Designing a nanobody against CutA

A tyrosine set between a proline and an aspartate marks the loop at the heart of this site on CutA, a divalent-cation tolerance protein from Alphaproteobacteria. None of the nanobodies described here has been made or assayed, so all structures and binding effects are predictions.

Target: MRCAAPKGDQANSEQEVQVTECCTLYVTCPTRQAAVDIGRRLLTEKLIACANITVEMTSLYRWQGKVCEDPEVAMFIKTPRRKAAAAITRITELHPYDTPCIVQWDITAGHEDYLKWVGEVCGDEA

Starting nanobody, numbered sequentially along the chain: QVQLQESGGGSVQPGGSLTLSCAASGYEVSSRINGWFRQAPGKENEGVAAIGPYDDTTTYADSVKGRFTISRDNAKDTVYLRMNSLKPEDTAIYYCASWKLRRPRPYADIYWGQGTQVTVSS

Structure prediction before any mutation:
């Protein structure tokens, strides 16, 4: 015998965001030379598939009680999600800041062959 | 394990030259600022020269400008201080050091060598 509930409340589970097997790492660096050198090391070590490095930008931020303004460059990396932790660790070791900006943005969709290429060039290892 | 080891110190007459070396291990030499400090008897520790991460940007204390040159060989993980036109006031223990930018505390996380003696006397 089933008991009927008088309320029709519906508890929905949390919907998970669809992500691909790839991500972007966003990194800021004090100079173009630092970004290029870090990017070359990561490519050689097969931790990333590519790095796009911007022209100089102005960075505004709070640090040690002050609003700071410095020139920096941004580096956008594409890598498989399985490599992201190792890449973040390696960028931290190579980075000239003690507290660097290194953040991961998961890729929810993209060109299928491009994303496949990202995975292939970094190899199958985690 | 980070290690910094100085060598090349010694005794020289005024006007002479020495080159100090700092062999580094356990970290990426190019990713940090590398520099030289010195401490003369009865004096406070003094910054001498520094070279920036990944580039050739150098800075020098006024007392050594034009006489000392800092350089870095990334293939050998070695930092050099070439000291020319040495004077008796350059007599000191010289230390190599290495640190990063944007440290949470001003004096934290500096790597130091054990020091090498430079003596300039007649």
């Amino acid at each position: 015998m089933r008991c009927a509930a008088p309320k029709g409340d519906q508890a929905n589970s949390e919907q998970e965001v669809q992500v691909t097997e790839c991500c972007t790492l966003y990194v800021t660096c004090p100079t173009r030379q630092a970004a290029v050198d870090i990017g070359r090391r990561l490519l050689t070590e097969k931790l990333i598939a590519c790095a796009n490095i911007t022209v100089e930008m102005t960075s505004l931020y709070r640090w040690q009680g002050k609003v700071c303004e410095d020139p920096e460059v941004a580096m956008f990396i594409k890598t498989p999600r399985r490599k992201a932790a190792a890449a973040i660790t390696r960028i931290t070791e190579l980075h000239p800041y003690d507290t660097p900006c290194i953040v991961q943005w998961d890729i929810t969709a993209g060109h299928e062959d491009y994303l496949k290429w990202v995975g292939e060039v970094c190899g199958d290892e985690a | 394990q980070v290690q910094l080891q100085e060598s090349g110190g010694g005794s020289v007459q005024p006007g002479g030259s020495l080159t100090l070396s700092c062999a580094a291990s356990g970290y990426e030499v190019s990713s940090r600022i590398n520099g030289w400090f010195r401490q003369a008897p009865g004096k406070e520790n003094e910054g001498v020269a520094a070279i920036g991460p990944y580039d050739d940007t150098t800075t020098y204390a006024d007392s050594v400008k034009g006489r000392f040159t800092i350089s870095r060989d990334n293939a050998k993980d070695t930092v050099y201080l070439r000291m020319n036109s040495l004077k008796p006031e350059d007599t000191a223990i010289y230390y190599c050091a290495s640190w990063k930018l944007r440290r949470p505390r001003p004096y934290a996380d500096i790597y130091w060598g054990q020091g090498t003696q430079v003596t300039v006397s007649s």

At the start, the binder's CDR3 follows that loop, with Lys100 and Leu101 against target Tyr97 and Arg102 reaching target Asp70 and Glu72. In CDR2, Tyr54 rests on the target's helices, while Glu28 of CDR1 pairs with target Arg41 and Arg90. Each round alters the best design so far, called the parent.

What does L101I+R102P do in CDR3? Predicted binding is improved, and both changes are kept. Ile101 retains the backbone hydrogen bonds to target Pro96 and Asp98 and adds packing against Pro96. Pro102 gives up the arginine's salt bridges and aromatic contacts, but binder Arg103 takes over target Tyr61 and Glu72. The proline may help by positioning its neighbour.

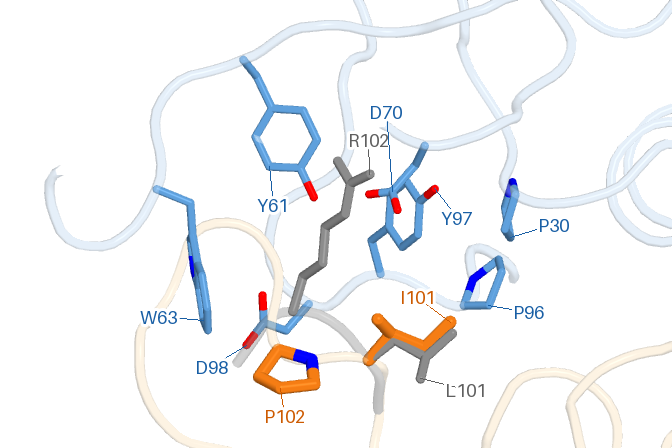
L101I+R102P, with old side chains gray, new ones orange, and target residues including Tyr61, Pro96 and Tyr97 blue. Each close-up shows one of several predicted models, with close polar atoms joined by dashes; the text goes by what most predictions agree on, which may be fewer bonds.

What if P102R+R103I moves the arginine back one place? The predicted effect is negative. Arg102 picks up target Tyr61, Tyr97 and Glu72, but Ile103 lacks the backbone bonds that Arg103 makes to target Asp98 and Thr99, suggesting that arginine does more from position 103.

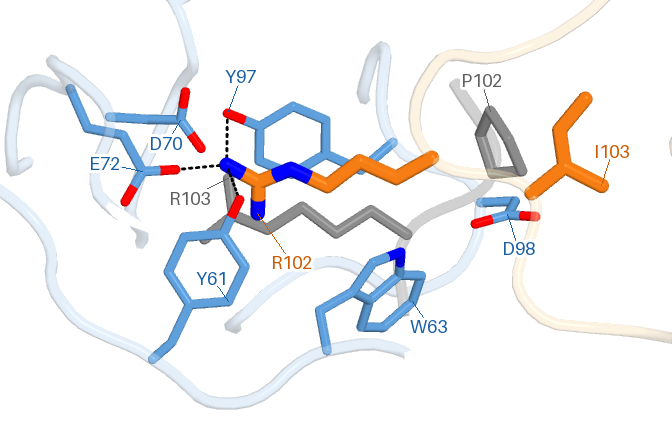
P102R+R103I near target Tyr61, Glu72 and Tyr97, with the old binder laid onto the new pose.

How does Y54K+P106V fare? Predicted affinity decreases sharply. In the parent, Tyr54 covers target Gln33, Ala34, Asp37 and Ile38, and Pro106 in CDR3 touches target Gln64. The variant cannot be placed reliably, so the lost ring is only a plausible cause.

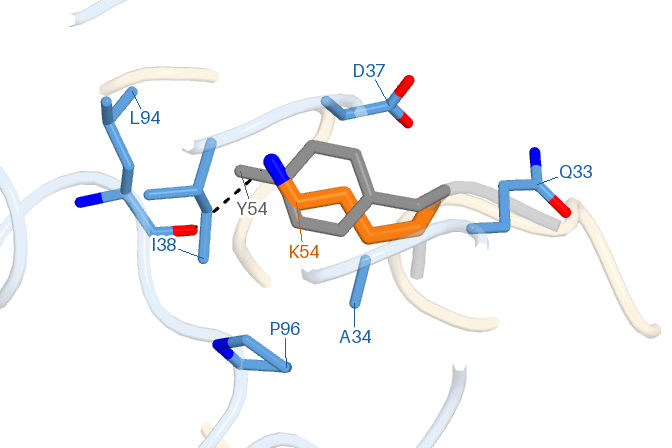
Y54K beside target Ala34, Asp37, Ile38 and Leu94.

And K100N+I101F? This is a far poorer predicted binder, again without a dependable model of the complex. The parent's Lys100 hydrogen-bonds to the backbone of target Thr92, Glu93 and His95 at the end of a helix, where a shorter, neutral asparagine would probably serve less well.

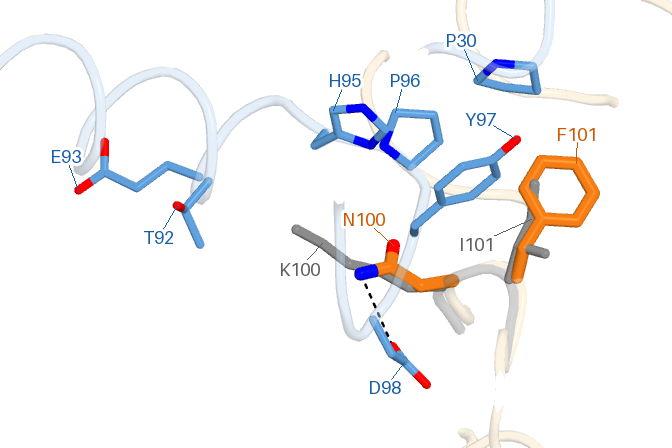
K100N+I101F with target Thr92, Glu93, His95 and Tyr97.

What follows from reversing a charge with R103D? It is predicted to diminish binding greatly. Arg103 lies against target Tyr61 and Tyr97 and pairs with Glu72, whereas aspartate holds no lasting contact. This acidic patch probably repels it.

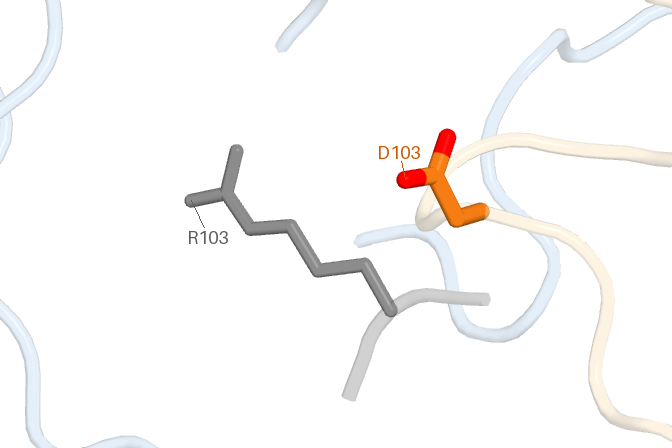
R103D, with the old binder laid onto the new pose and no target residue near enough to draw.

Where does P53S+I101K lead? Predicted binding is much reduced. Both parent residues press against target Pro96; Ser53 in CDR2 only grazes it, and Lys101 keeps its backbone bonds but loses that packing. The target proline seems to prefer nonpolar neighbours, though either change could be responsible.

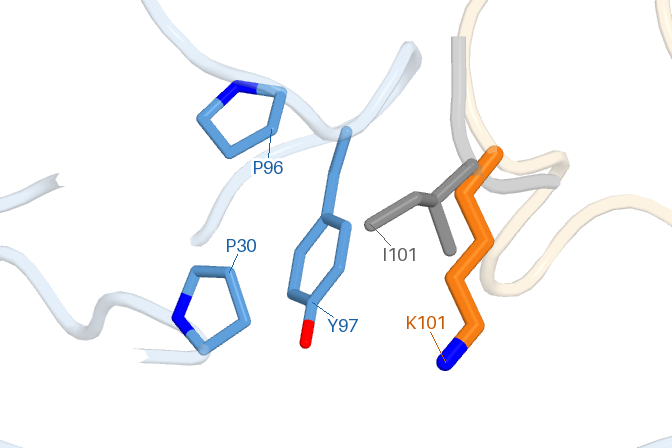
I101K beside target Pro30, Pro96 and Tyr97.

What about Y54T+R103K? The predicted effect is strongly negative. Lys103 preserves most of the arginine's contacts and adds target Asp70, though it loses the backbone bond to Asp98. Thr54 retains only target Ala34, dropping the other helix contacts and the hydrogen bond to Leu94. That looks the likelier cost, but it is not isolated.

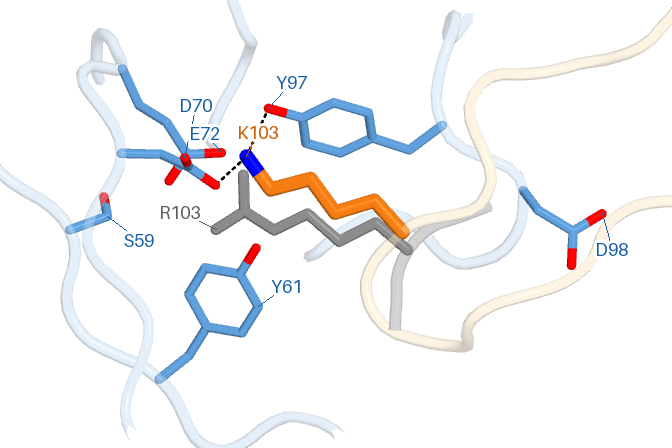
R103K among target Tyr61, Asp70, Glu72 and Tyr97.

What happens with P104N in CDR3? Predicted affinity increases, and the change joins the parent. Pro104 has a backbone bond to target Trp63 and rests on Thr99, while Asn104 merely brushes both. The contacts do not explain the gain.

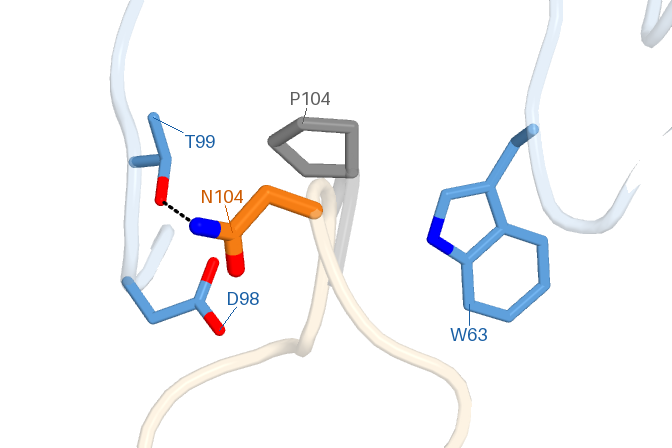
P104N near target Trp63, Asp98 and Thr99.

How does I101L+P106N compare? It is a poorer predicted binder. Leu101 keeps the isoleucine's contacts and adds target Pro30, while position 106 stays at the fringe of target Gln64. Nothing here clearly accounts for the decline.

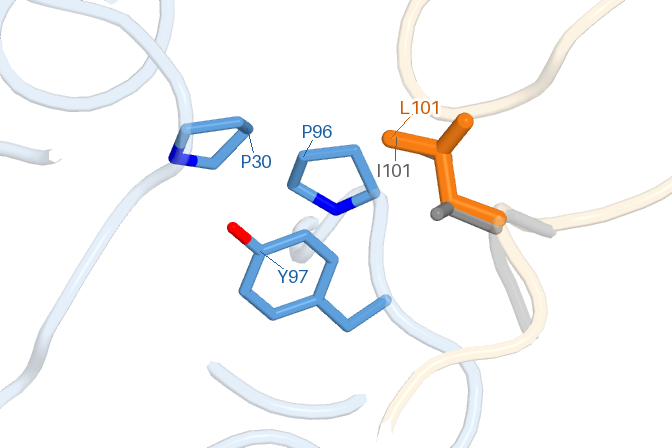
I101L with target Pro30, Pro96 and Tyr97.

What comes of E28W+R103P? Predicted affinity decreases steeply. Trp28 lies against target Arg41 and Leu94 but cannot form the glutamate's salt bridges, and Pro103 abandons target Tyr61, Tyr97 and Glu72. Charge pairing is lost in separate parts of the site, and both losses may matter.

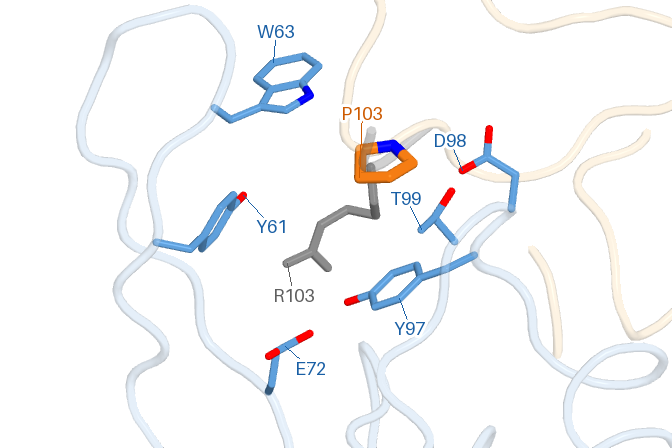
R103P near target Tyr61, Trp63, Glu72 and Asp98.

What would you expect from S30I+N104F? The pair is predicted to boost binding and is carried forward. Phe104 settles against target Tyr61, Trp63 and Thr99, a largely aromatic surface that asparagine scarcely reaches. Ile30 in CDR1 replaces a serine with no stable contact and only skims target Asp37 and Arg41, so the ring is the more likely contributor.

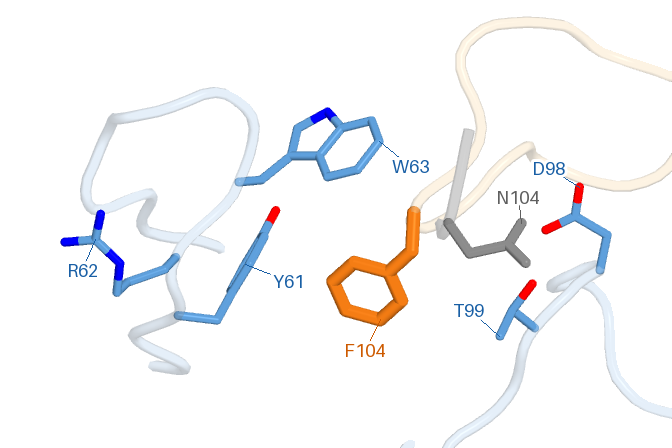
N104F beside target Tyr61, Trp63 and Thr99.

And from I101P+F104Y? Predicted binding is greatly reduced. Proline has no backbone NH to donate, and position 101 loses its backbone pairing with target Pro96 and Asp98, which may be the main damage. Tyr104 also loses target Trp63 while keeping Tyr61 and Thr99.

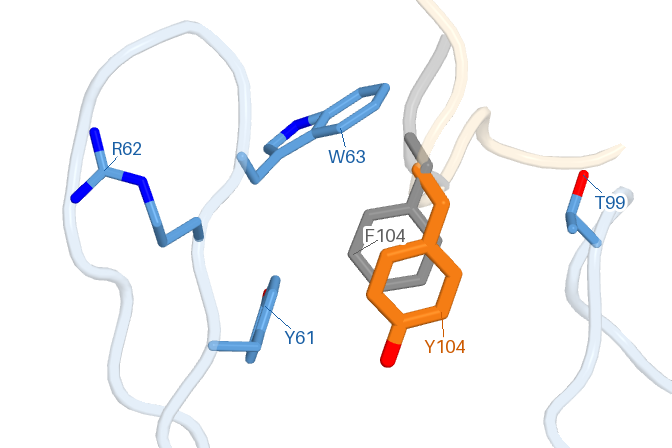
F104Y with target Tyr61, Trp63 and Thr99.

What does I101F do alone? Predicted binding is essentially unchanged, and the parent keeps isoleucine. Phenylalanine makes the same backbone bonds and the same contacts with target Pro96 and Tyr97. This points to K100N in the earlier paired round, although the parent has changed since.

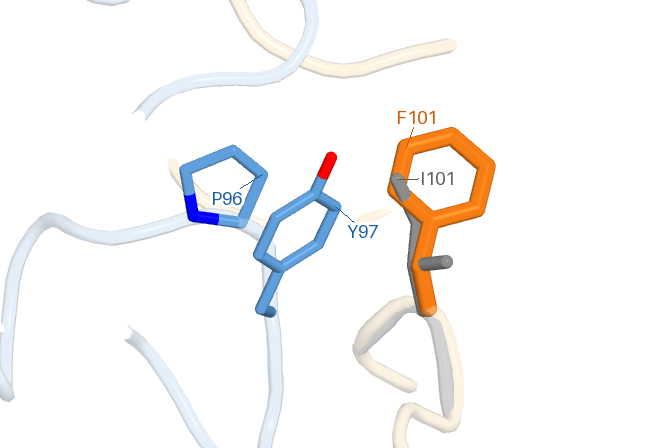
I101F against target Pro96 and Tyr97.

How does R103T+F104Q turn out? Its predicted effect is negative. Thr103 hydrogen-bonds to target Asp98 and Thr99 but gives up Tyr61 and the salt bridges to Asp70 and Glu72. Gln104 touches only target Thr99. Polar bonds along the loop apparently cannot replace the charged and aromatic contacts.

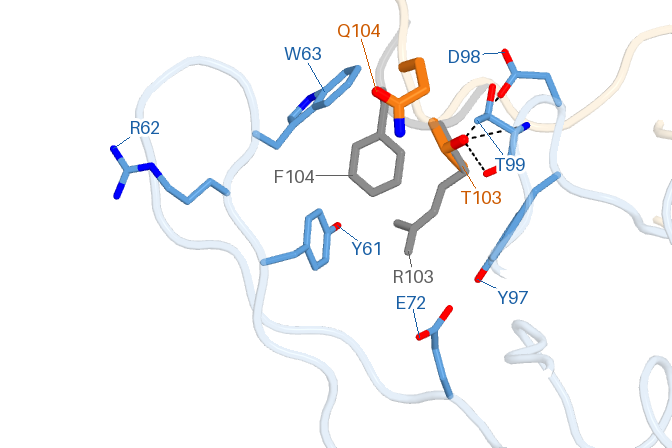
R103T+F104Q among target Tyr61, Trp63, Asp98 and Thr99.

What is the effect of P102S+R103Y? The result is a much poorer predicted binder. Ser102 gains a hydrogen bond to target Asp98, and Tyr103 meets target Tyr61 and Trp63. However, the arginine's salt bridges vanish and binder Phe104 loses Tyr61, suggesting that aromatic packing at 103 is not enough.

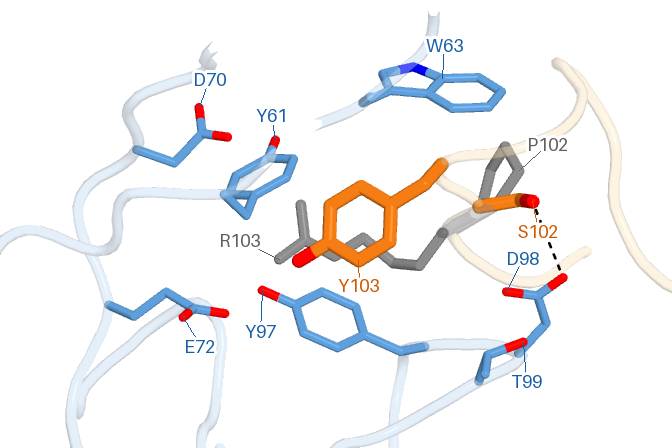
P102S+R103Y with target Tyr61, Trp63, Glu72 and Asp98.

What if E28S+I101A shortens side chains in CDR1 and CDR3? It is predicted to diminish binding markedly. Ser28 offers a hydrogen bond to target Arg41 in place of salt bridges to Arg41 and Arg90. Ala101 keeps the backbone pairing but no longer packs against target Pro96. Their shares of the loss cannot be separated.

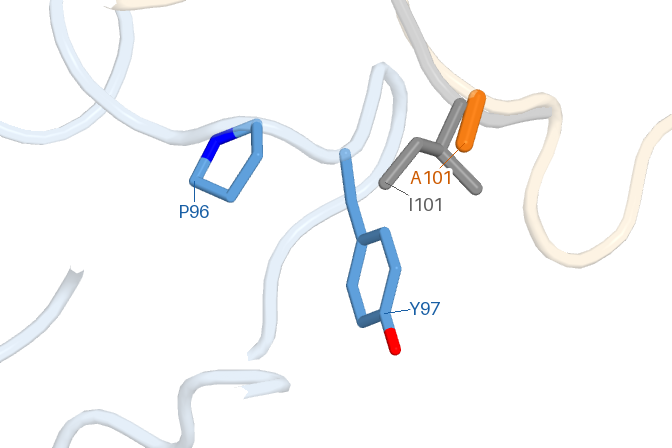
I101A beside target Pro96 and Tyr97.

What does P102I bring? Predicted affinity decreases. Either residue hardly meets target Asp98, yet binder Arg103 shifts a hydrogen bond from target Tyr61 to Tyr97 and loses Asp70, while binder Arg105 loses its bond to target Thr99. This fits a role for proline in shaping CDR3.

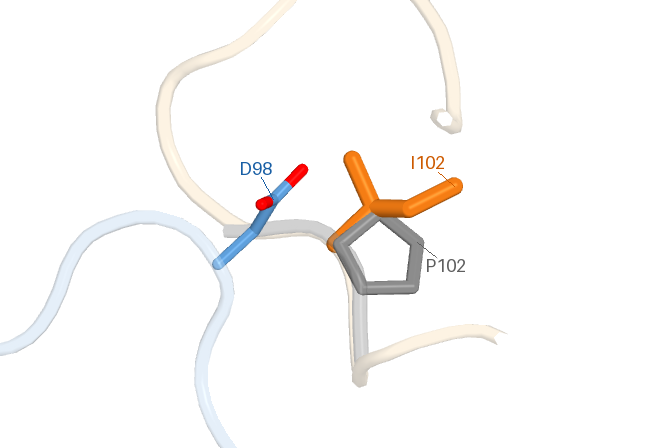
P102I near target Asp98.

And what of I101L+P102T? Predicted binding is reduced. Leu101 adds target Pro30 and Thr102 hydrogen-bonds to target Asp98, but binder Arg105 again lets go of target Thr99. The proline's constraint may be worth more than these new contacts.

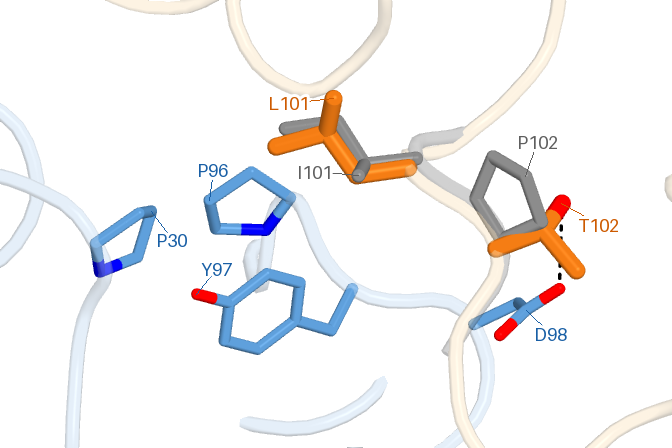
I101L+P102T with target Pro30, Pro96, Tyr97 and Asp98.

The best design overall carries S30I+L101I+R102P+P104F. It is a far better predicted binder than the start, and its interface is modelled with confidence.

Final nanobody: QVQLQESGGGSVQPGGSLTLSCAASGYEVISRINGWFRQAPGKENEGVAAIGPYDDTTTYADSVKGRFTISRDNAKDTVYLRMNSLKPEDTAIYYCASWKIPRFRPYADIYWGQGTQVTVSS

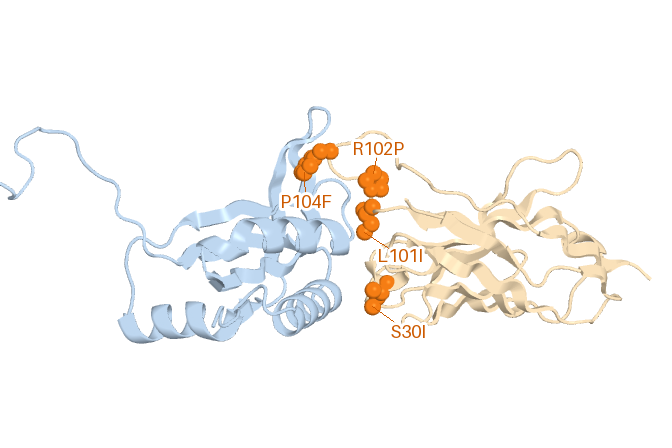
The final complex, with the target pale blue, the binder pale orange and side chains that differ from the start as orange spheres.

So what does CutA want from a binder? Along its Tyr97 loop, the predictions favor binder Lys100 bonding to the target backbone, followed by a sizeable nonpolar residue, isoleucine or phenylalanine, that pairs backbone to backbone. Next come Pro102, probably for shape, Arg103 to span the target's tyrosines and acidic Asp70 and Glu72, and Phe104 against target Tyr61 and Trp63. Binder Arg105 adds a salt bridge to target Asp98.

On the helices, the predictions favor an acidic binder residue at 28 and an aromatic one at 54, though that evidence comes from paired changes. They argue against removing the positive charge at 100 or 103, putting proline, a tiny residue or a charged one at 101, and trading Pro102 for an extra hydrogen bond.